# Nanobody variants against a PTS EIIA type-2 domain

The target was a PTS EIIA type-2 domain-containing protein from Pseudomonadota. The site comprised helical surfaces, adjoining strand residues and several loops.

Target sequence: MSAIAELMSTEDIFLDLEVPSKSRLLQEIARHMEAAHGLPRASVFQSLSLRERLGSTALGAGVAIPHARIGEFHRVRGVYARLRRAISFAAPDGLPVSDVLVLLVPQQVSAAHFEILAEAARMFADRRFRQRLSRCEAAREVRQAFADWPGERPGN

Starting nanobody (VHH) sequence: QVQLVETGGGLVQPGGSLRLSCTASGFIFMTYNMNWVRQAPGKGLEWLSGIRALDGELYYADSVKGRFTISRDNAKNTLYLQMNSLQPDDTAVYFCAKDKKTASLDIGPDLDRLYWGQGTQVTVSS

The two are predicted to dock like this:
């Protein structure tokens, strides 16, 4: 079972989210984190935006994994969004992004936190996983898809 | 397969500047710490600089601090080294280097943890 499934509940999963840009996506994520989990929206948005300015978090193949350290956070929290319309994200393959996994990590990072980011990247590199996500019609199906991913040992 | 291709080397006069680039492929660039190392003629490898993947923290060897600047552009899978105030003893082959493992908090002169490209020659002479 993938550890990523444990980082989010069904309320942290958005299907067919409509946003016109990366900035509005990050604002919507920040609003959600405040409403659902009590994190200050300004802090979340600022931290995600600052990390994006250091370099795009797009992987290619329509996927991005925005992430940031949040000082008031004590555990890793994830948010998945499938976008209704793909948006520009400065991806290395030039393709717009429609699959987004946001990861918020504690300010005091550990090797385990970095490994979650690496696992997420490997997961979304799997075309079969992305295809399964595209067919999901409910948040619980998405969470189950994350849980069902066979989980390959990190080797690279 | 992992490929690291360095460009931007060449001949420059003392006091001059060069910018090296390294194009990466075969791995998920943004999740790996990236480094620059060099090998001067007849000498061993010297770690110069690193940039940490998660937070972009920058690290420099004392020999280059203040003269060299590392940066990365994840959208282009590219690592950069801006080299200013070059001196003859900066003459070396410069290598782009990837950490062998993801999820590393440590970044620094432990060369055993690095995978290197083919290198690009930098020559500083009058």
């Amino acid at each position: 079972m993938s550890a990523i499934a444990e980082l989010m509940s069904t309320e942290d999963i958005f299907l067919d989210l409509e946003v016109p840009s990366k900035s509005r996506l990050l604002q919507e994520i920040a609003r959600h984190m405040e409403a659902a989990h009590g994190l200050p929206r300004a802090s979340v948005f600022q931290s995600l935006s600052l990390r994006e300015r250091l370099g795009s978090t797009a992987l290619g193949a329509g996927v991005a994994i925005p992430h940031a350290r949040i000082g008031e956070f004590h555990r890793v929290r994830g948010v998945y969004a499938r976008l209704r319309r793909a948006i520009s994200f400065a991806a290395p393959d030039g393709l717009p992004v429609s699959d987004v996994l946001v990861l918020l990590v504690p300010q005091q990072v550990s090797a385990a936190h970095f490994e979650i980011l690496a696992e997420a990247a490997r997961m979304f590199a799997d075309r079969r996983f992305r295809q399964r996500l595209s067919r999901c019609e409910a948040a619980r199906e998405v969470r189950q898809a994350f849980a069902d991913w066979p989980g390959e040992r990190p080797g690279n | 397969q992992v490929q690291l291709v360095e460009t931007g080397g060449g001949l420059v006069q003392p006091g001059g500047s060069l910018r090296l680039s390294c194009t990466a492929s075969g791995f998920i660039f943004m999740t790996y710490n990236m480094n620059w190392v060099r090998q001067a003629p007849g000498k061993g490898l010297e770690w110069l600089s690193g940039i940490r993947a998660l937070d972009g923290e920058l690290y420099y060897a004392d020999s280059v601090k203040g003269r060299f600047t590392i940066s990365r552009d994840n959208a282009k899978n590219t690592l950069y080294l801006q080299m200013n105030s070059l001196q003859p003893d900066d003459t070396a082959v410069y290598f782009c280097a990837k950490d062998k493992k993801t999820a590393s908090l440590d970044i620094g002169p432990d060369l055993d943890r690095l995978y290197w490209g083919q290198g690009t020659q930098v020559t500083v002479s009058s």

All structures and binding changes described here were computed, and none was checked by measurement. Numbering is sequential along each chain and follows no antibody scheme. Each design was made by mutating the parent sequence, meaning the best-ranked binder at that point.

## CDR2 and position 103 of CDR3

Modeling suggested that, upon mutation of alanine 53 to aspartate and alanine 103 to arginine, the binder lost affinity for the target. Both mutations replaced a methyl group with a larger, charged side chain. Neither this design nor the start could be placed reliably on the target, so contacts could not explain the result. The start remained the parent sequence.

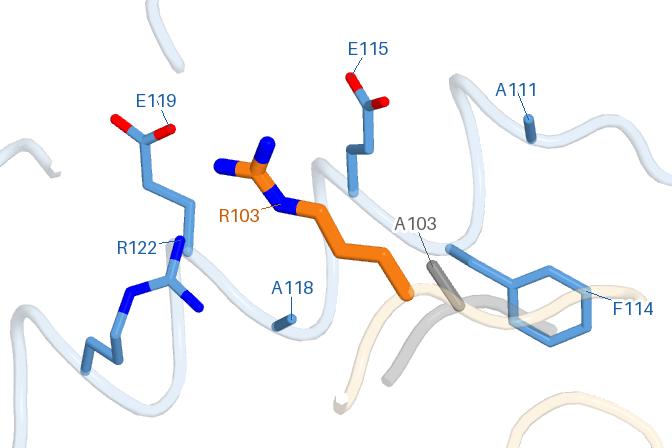
Alanine 103 to arginine near target Phe114, Glu115 and Ala118, with the old side chain gray, the new one orange and target residues blue. Here and below, any dashes link polar atoms that lie close in one sampled model; some don't hold up in repeat predictions, and the text doesn't count them.

Glycine 56 to phenylalanine seemed, in the prediction, to help binding. The binder now took up a defined position, with the new CDR2 ring lying against the target's helical residues Arg51 and Leu54. Unlike glycine, phenylalanine can cover a leucine and the aliphatic stem of an arginine, which probably anchored the loop. The mutation was carried forward.

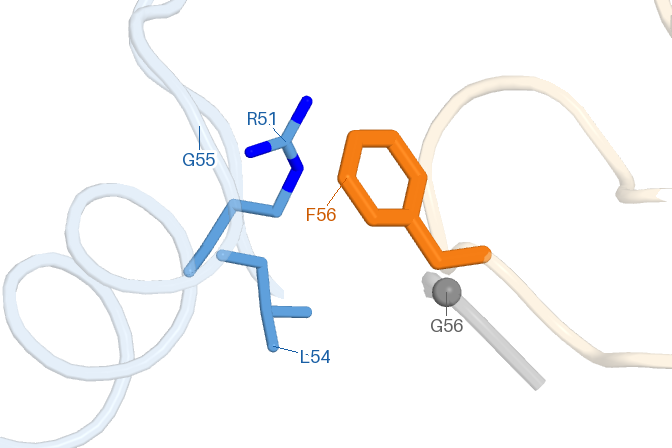
Glycine 56 to phenylalanine, with target Arg51, Leu54 and Gly55.

By the model's reckoning, the arginine 52 to leucine variant was a weaker binder than the parent sequence. Arg52 in CDR2 had rested on target Phe114, close to the like charge of target Arg69. Leucine removed that possible repulsion, yet the binder's placement became uncertain. Arginine's reach and its contact with the ring may have outweighed the charge penalty, and Arg52 stayed.

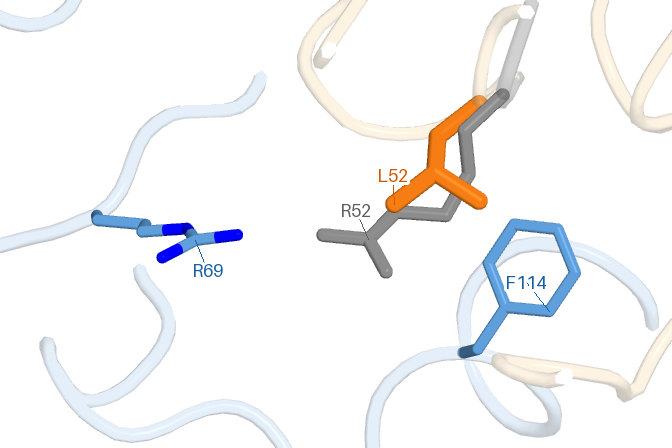
Arginine 52 to leucine, with target Arg69 and Phe114.

Alanine 103 to histidine was flagged by the model as probably looser than the parent sequence. Ala103 in CDR3 had sat against target Phe114 and Glu115, whereas the histidine design found no dependable orientation. An imidazole ring was perhaps too bulky so close to the helix. Alanine was retained.

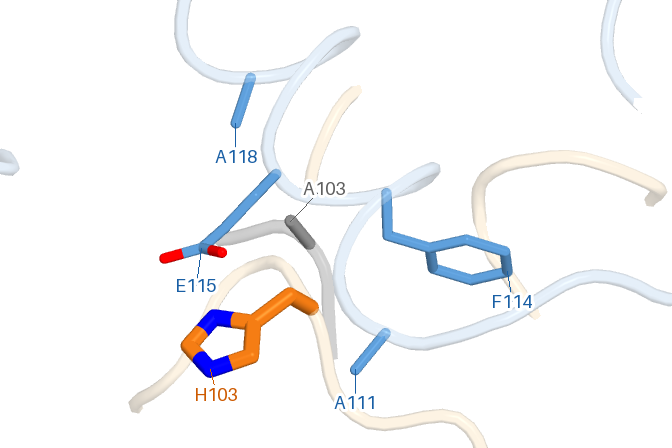
Alanine 103 to histidine, with target Ala111, Phe114, Glu115 and Ala118.

## Contacts with target Leu59 and Arg122

Modeling suggested that, upon mutation of methionine 30 to tyrosine and aspartate 55 to glutamate, the binder lost a great deal of affinity. Met30 in CDR1 had lain against the target's loop residues Thr57 and Leu59, while Asp55 in CDR2 had formed a salt bridge with target Arg69. With a rigid ring and a longer acid in their places, the binder could not be positioned reliably. The two effects were inseparable here, and both mutations were dropped.

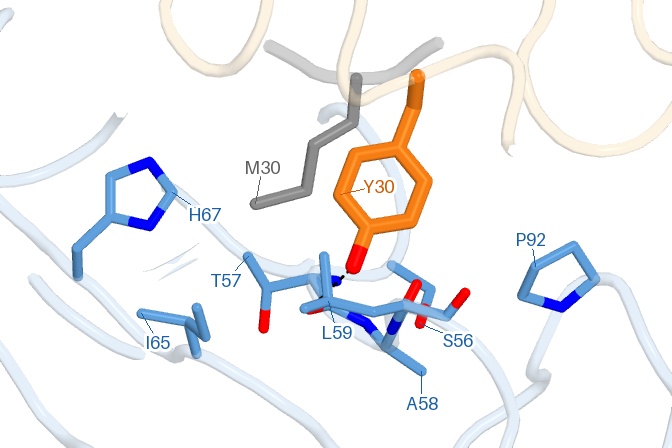
Methionine 30 to tyrosine, with target Thr57, Ala58, Leu59 and Pro92.

Methionine 30 to tyrosine, paired with serine 104 to valine, seemed to hurt predicted binding. Ser104 in CDR3 had only grazed target Phe114, and the new design again lacked a trustworthy placement. The shared tyrosine was a reasonable suspect, since it cannot flex around a loop as methionine can, but it was never tested alone. The parent sequence stood.

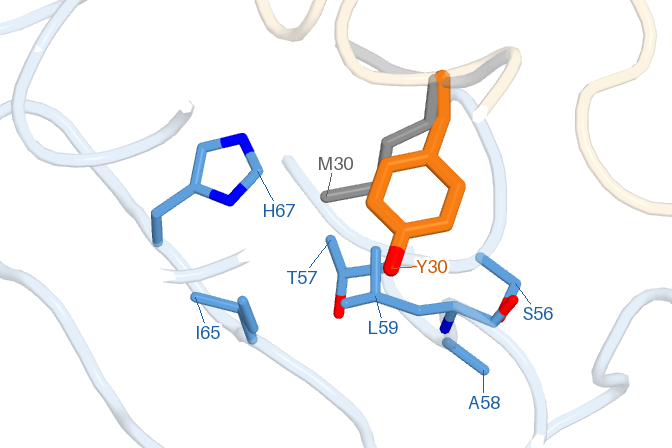
Methionine 30 to tyrosine, laid onto the earlier design's pose, with target Thr57, Leu59 and His67.

By the model's reckoning, the threonine 102 to serine variant was about as good a binder as the parent sequence. This CDR3 position kept its hydrogen bond to target Arg122 but lost contact with target Ala118. Both side chains carry a hydroxyl, and threonine's extra methyl apparently added little. Serine was not adopted.

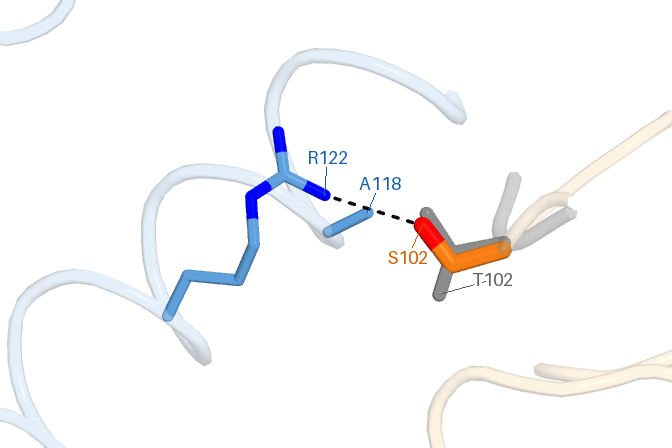
Threonine 102 to serine, with target Ala118 and Arg122.

## The surface around target Phe114

Leucine 54 to phenylalanine, in the binder's CDR2, was flagged by the model as probably far tighter than the parent sequence. The leucine had contacted target His67, Phe114 and Leu117 and made a backbone hydrogen bond with target Arg51. Phenylalanine preserved these, reached target Ala118 and added a backbone hydrogen bond with target His67.

Elsewhere, binder Ile28 met target Arg122, binder Thr31 met target Ala118, and binder Glu57 formed a salt bridge with target Arg69, although binder Met30 left target Thr57. The larger ring probably filled the mostly nonpolar space between strand and helix more completely, helping to seat the neighboring loop. This design became the parent sequence.

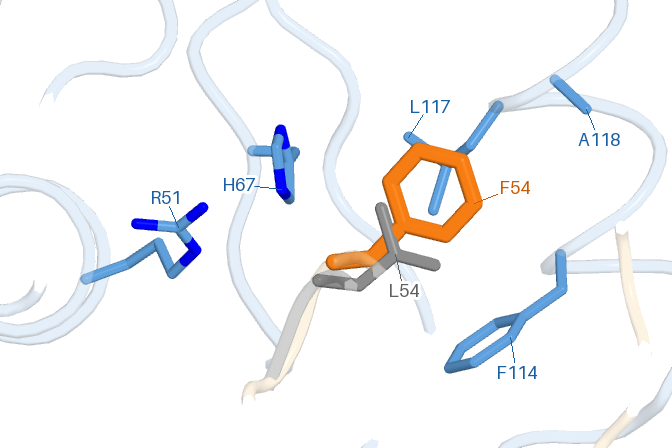
Binder leucine 54 to phenylalanine, with target Arg51, His67, Phe114, Leu117 and Ala118.

Threonine 102 to serine, repeated on this background, seemed not to matter for predicted binding. Either residue hydrogen-bonded to target Arg122, again suggesting that the methyl group was dispensable. Threonine remained.

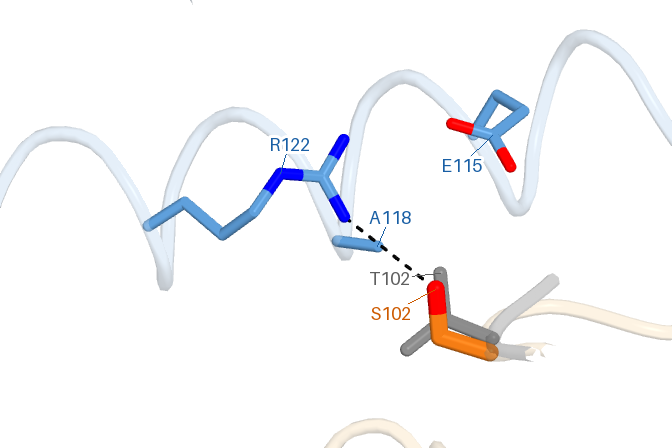
Threonine 102 to serine, with target Glu115, Ala118 and Arg122.

Modeling suggested that, upon mutation of aspartate 55 to glutamate alone, the binder lost much of its affinity. Glutamate kept both the salt bridge to target Arg69 and the contact with target Phe114, so the changes lay elsewhere. Binder Phe54 lost its backbone hydrogen bond with target His67, and binder Glu57 lost its salt bridge.

Binder Ile28 reached target Ala125, and binder Arg52 no longer sat near target Arg69, but these shifts did not compensate. Accommodating the extra methylene may have displaced CDR2. Aspartate was kept.

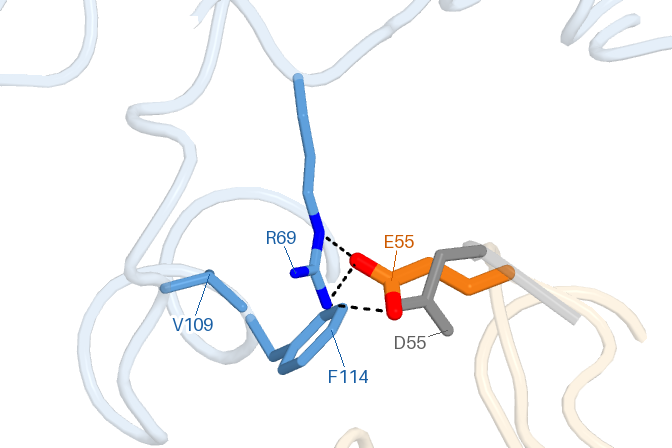
Aspartate 55 to glutamate, with target Arg69, Val109 and Phe114.

Leucine 105 to asparagine seemed, in the prediction, to hurt binding. Leu105 in CDR3 had covered target Val109, Ser110, Ala111 and Phe114. Asparagine gave up the valine and alanine, and binder Ala103 parted from target Glu115. A polar amide was presumably a poor match for this largely nonpolar patch, and the mutation was discarded.

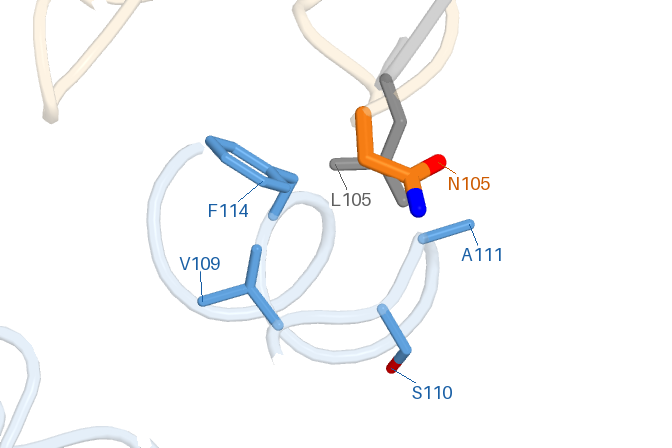
Leucine 105 to asparagine, with target Val109, Ser110, Ala111 and Phe114.

## CDR1 and CDR3 along the target helix and loops

By the model's reckoning, the variant combining threonine 31 to isoleucine and serine 104 to asparagine was a stronger binder than the parent sequence. Ile31 in CDR1 kept threonine's contact with target Ala118 and extended to target Arg122. Asn104 made no lasting contact, where serine had brushed target Phe114. Binder Thr102 also gained a hydrogen bond to target Glu115 and contact with target Ala118.

Better nonpolar coverage of the helix by isoleucine was a plausible explanation, but neither mutation was isolated. Both were carried forward.

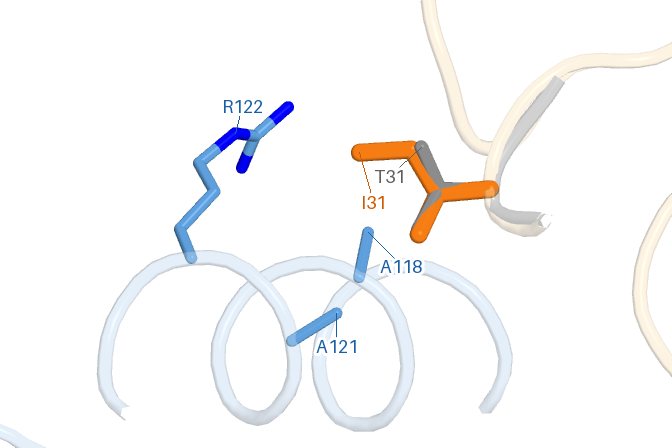
Threonine 31 to isoleucine, with target Ala118, Ala121 and Arg122.

Threonine 102 to tyrosine with alanine 103 to phenylalanine was flagged by the model as probably far looser than the parent sequence. Tyr102 lay against target Ala118 and Arg122 and still hydrogen-bonded to the arginine, but the bond to target Glu115 disappeared. Phe103 touched target Glu115 but lost alanine's contact with target Phe114. Two adjacent rings may have crowded CDR3 against the helix, though their separate effects were unknown. Neither was kept.

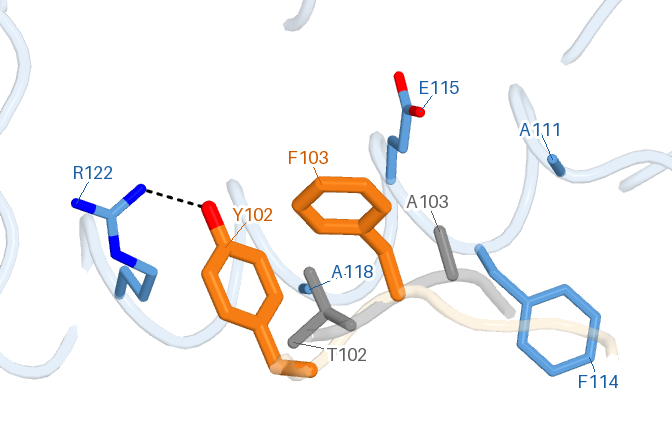
Threonine 102 to tyrosine and alanine 103 to phenylalanine, with target Phe114, Glu115, Ala118 and Arg122.

Modeling suggested that, upon mutation of isoleucine 28 to tryptophan, the binder's affinity fell sharply. Ile28 in CDR1 had fitted against target Ala121 and Arg122, whereas tryptophan contacted target Leu59 and Ala125. Binder Ile31 lost its hold on target Ala118 and Arg122, and binder Thr102 lost its hydrogen bond to target Glu115. The indole probably pushed neighboring residues off the helix. Isoleucine stayed.

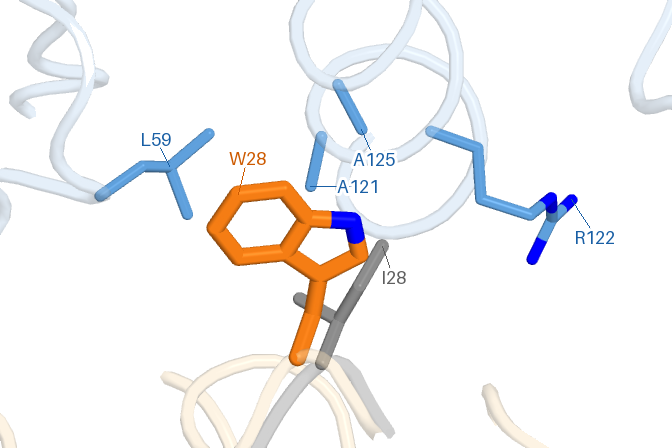
Isoleucine 28 to tryptophan, with target Leu59, Ala121, Arg122 and Ala125.

Methionine 30 to arginine with lysine 101 to arginine seemed to leave predicted binding about unchanged. Arg30 maintained contact with target Leu59, presumably through its flexible stem, and hydrogen-bonded to the backbone of target Ala58. Position 101 in CDR3 had no stable target contact with either residue. Binder Ala75 met target Pro92, while binder Ile28 left target Ala121. Gains and losses may have cancelled, and the parent sequence was retained.

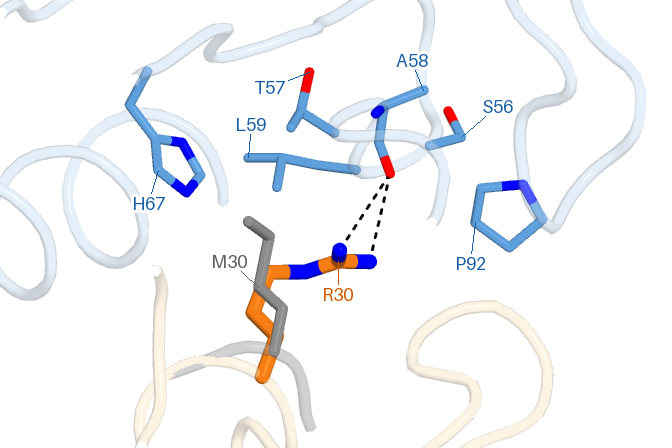
Methionine 30 to arginine, with target Ala58, Leu59 and Pro92.

By the model's reckoning, the leucine 105 to phenylalanine variant bound more weakly than the parent sequence. The ring still covered target Val109, Ser110 and Ala111 but missed target Phe114, and binder Ile28 lost contact with target Ala121. Shape apparently mattered here as well as hydrophobicity. Leucine was kept.

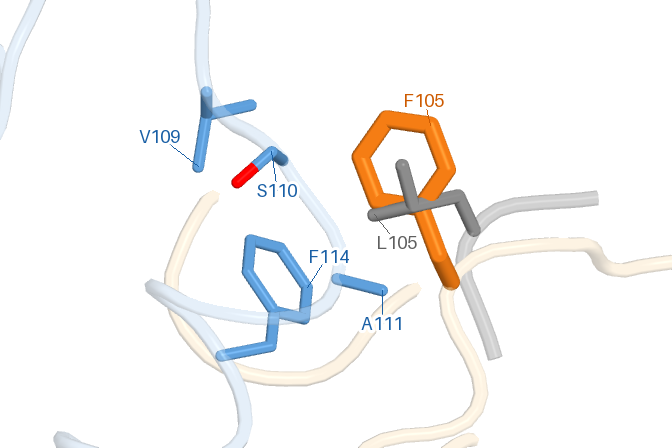
Leucine 105 to phenylalanine, with target Val109, Ser110, Ala111 and Phe114.

Leucine 105 to tryptophan was flagged by the model as probably much looser than the parent sequence. Tryptophan retained target Val109, Ala111 and Phe114 but lost target Ser110. Binder Ile31 also separated from target Arg122, and binder Asp55 from target Phe114. These losses in the other loops suggested that the bulky indole had shifted the binder, and it was not adopted.

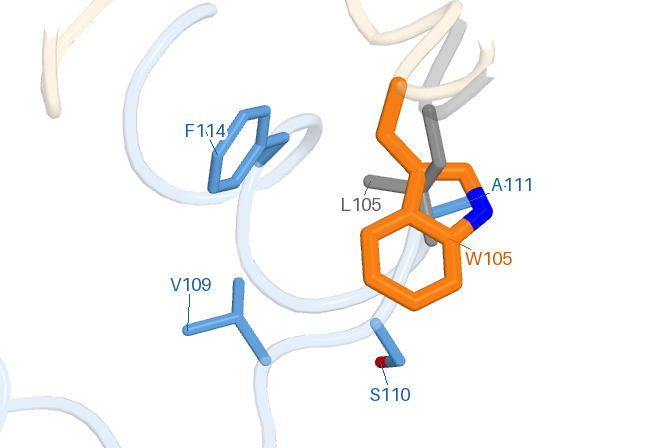
Leucine 105 to tryptophan, with target Val109, Ser110, Ala111 and Phe114.

Modeling suggested that, upon mutation of isoleucine 28 to threonine, the binder suffered a large loss of affinity. Threonine gave up target Ala121 and Arg122 and only skimmed target Leu59. Although branched like isoleucine, it is shorter and more polar. Together with the tryptophan result, this pointed to a need for a medium-sized nonpolar side chain. The mutation was dropped.

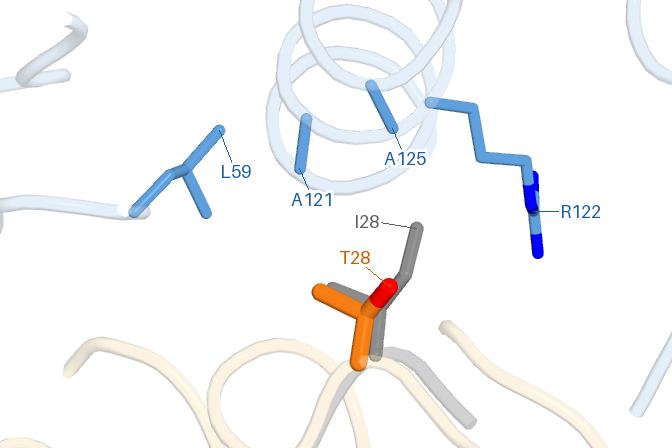
Isoleucine 28 to threonine, with target Leu59, Ala121, Arg122 and Ala125.

## The whole interface

The best design carried threonine 31 to isoleucine, leucine 54 to phenylalanine, glycine 56 to phenylalanine and serine 104 to asparagine. It was predicted to bind far better than the start, and its interface was modeled with confidence.

Final sequence: QVQLVETGGGLVQPGGSLRLSCTASGFIFMIYNMNWVRQAPGKGLEWLSGIRAFDFELYYADSVKGRFTISRDNAKNTLYLQMNSLQPDDTAVYFCAKDKKTANLDIGPDLDRLYWGQGTQVTVSS

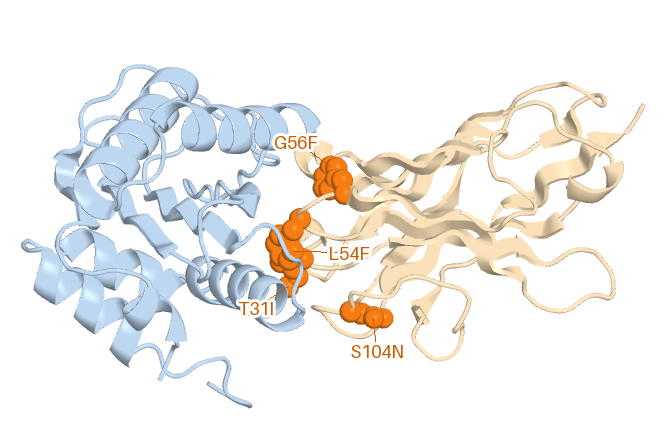
The final complex, with the target pale blue, the binder pale orange and side chains that differ from the start as orange spheres.

The predictions favored an aromatic core in CDR2, with binder Phe54 among target His67, Phe114, Leu117 and Ala118, and binder Phe56 against target Arg51 and Leu54. Beside these, they preferred the binder's short acid Asp55 paired with target Arg69, and binder Arg52 on target Phe114 despite the nearby positive charge.

On the flanks, they favored medium-sized aliphatic side chains: binder Ile28 against target Ala121 and Arg122, and binder Leu105 over target Val109, Ser110, Ala111 and Phe114. Binder Ile31 fitted this pattern, though it was tested only alongside Asn104. Small residues suited the stretch of CDR3 facing the helix, with threonine or serine at position 102 and alanine at 103. Binder position 30 accommodated a long, flexible methionine or arginine.

The predictions disfavored aromatic or smaller polar replacements at binder positions 28 and 105, extra bulk at 103, leucine at 52 and a longer acid at 55. Several such mutations kept most of their own contacts while disturbing others, so the favored side chains were generally those that fitted their patch and left the rest of the interface seated.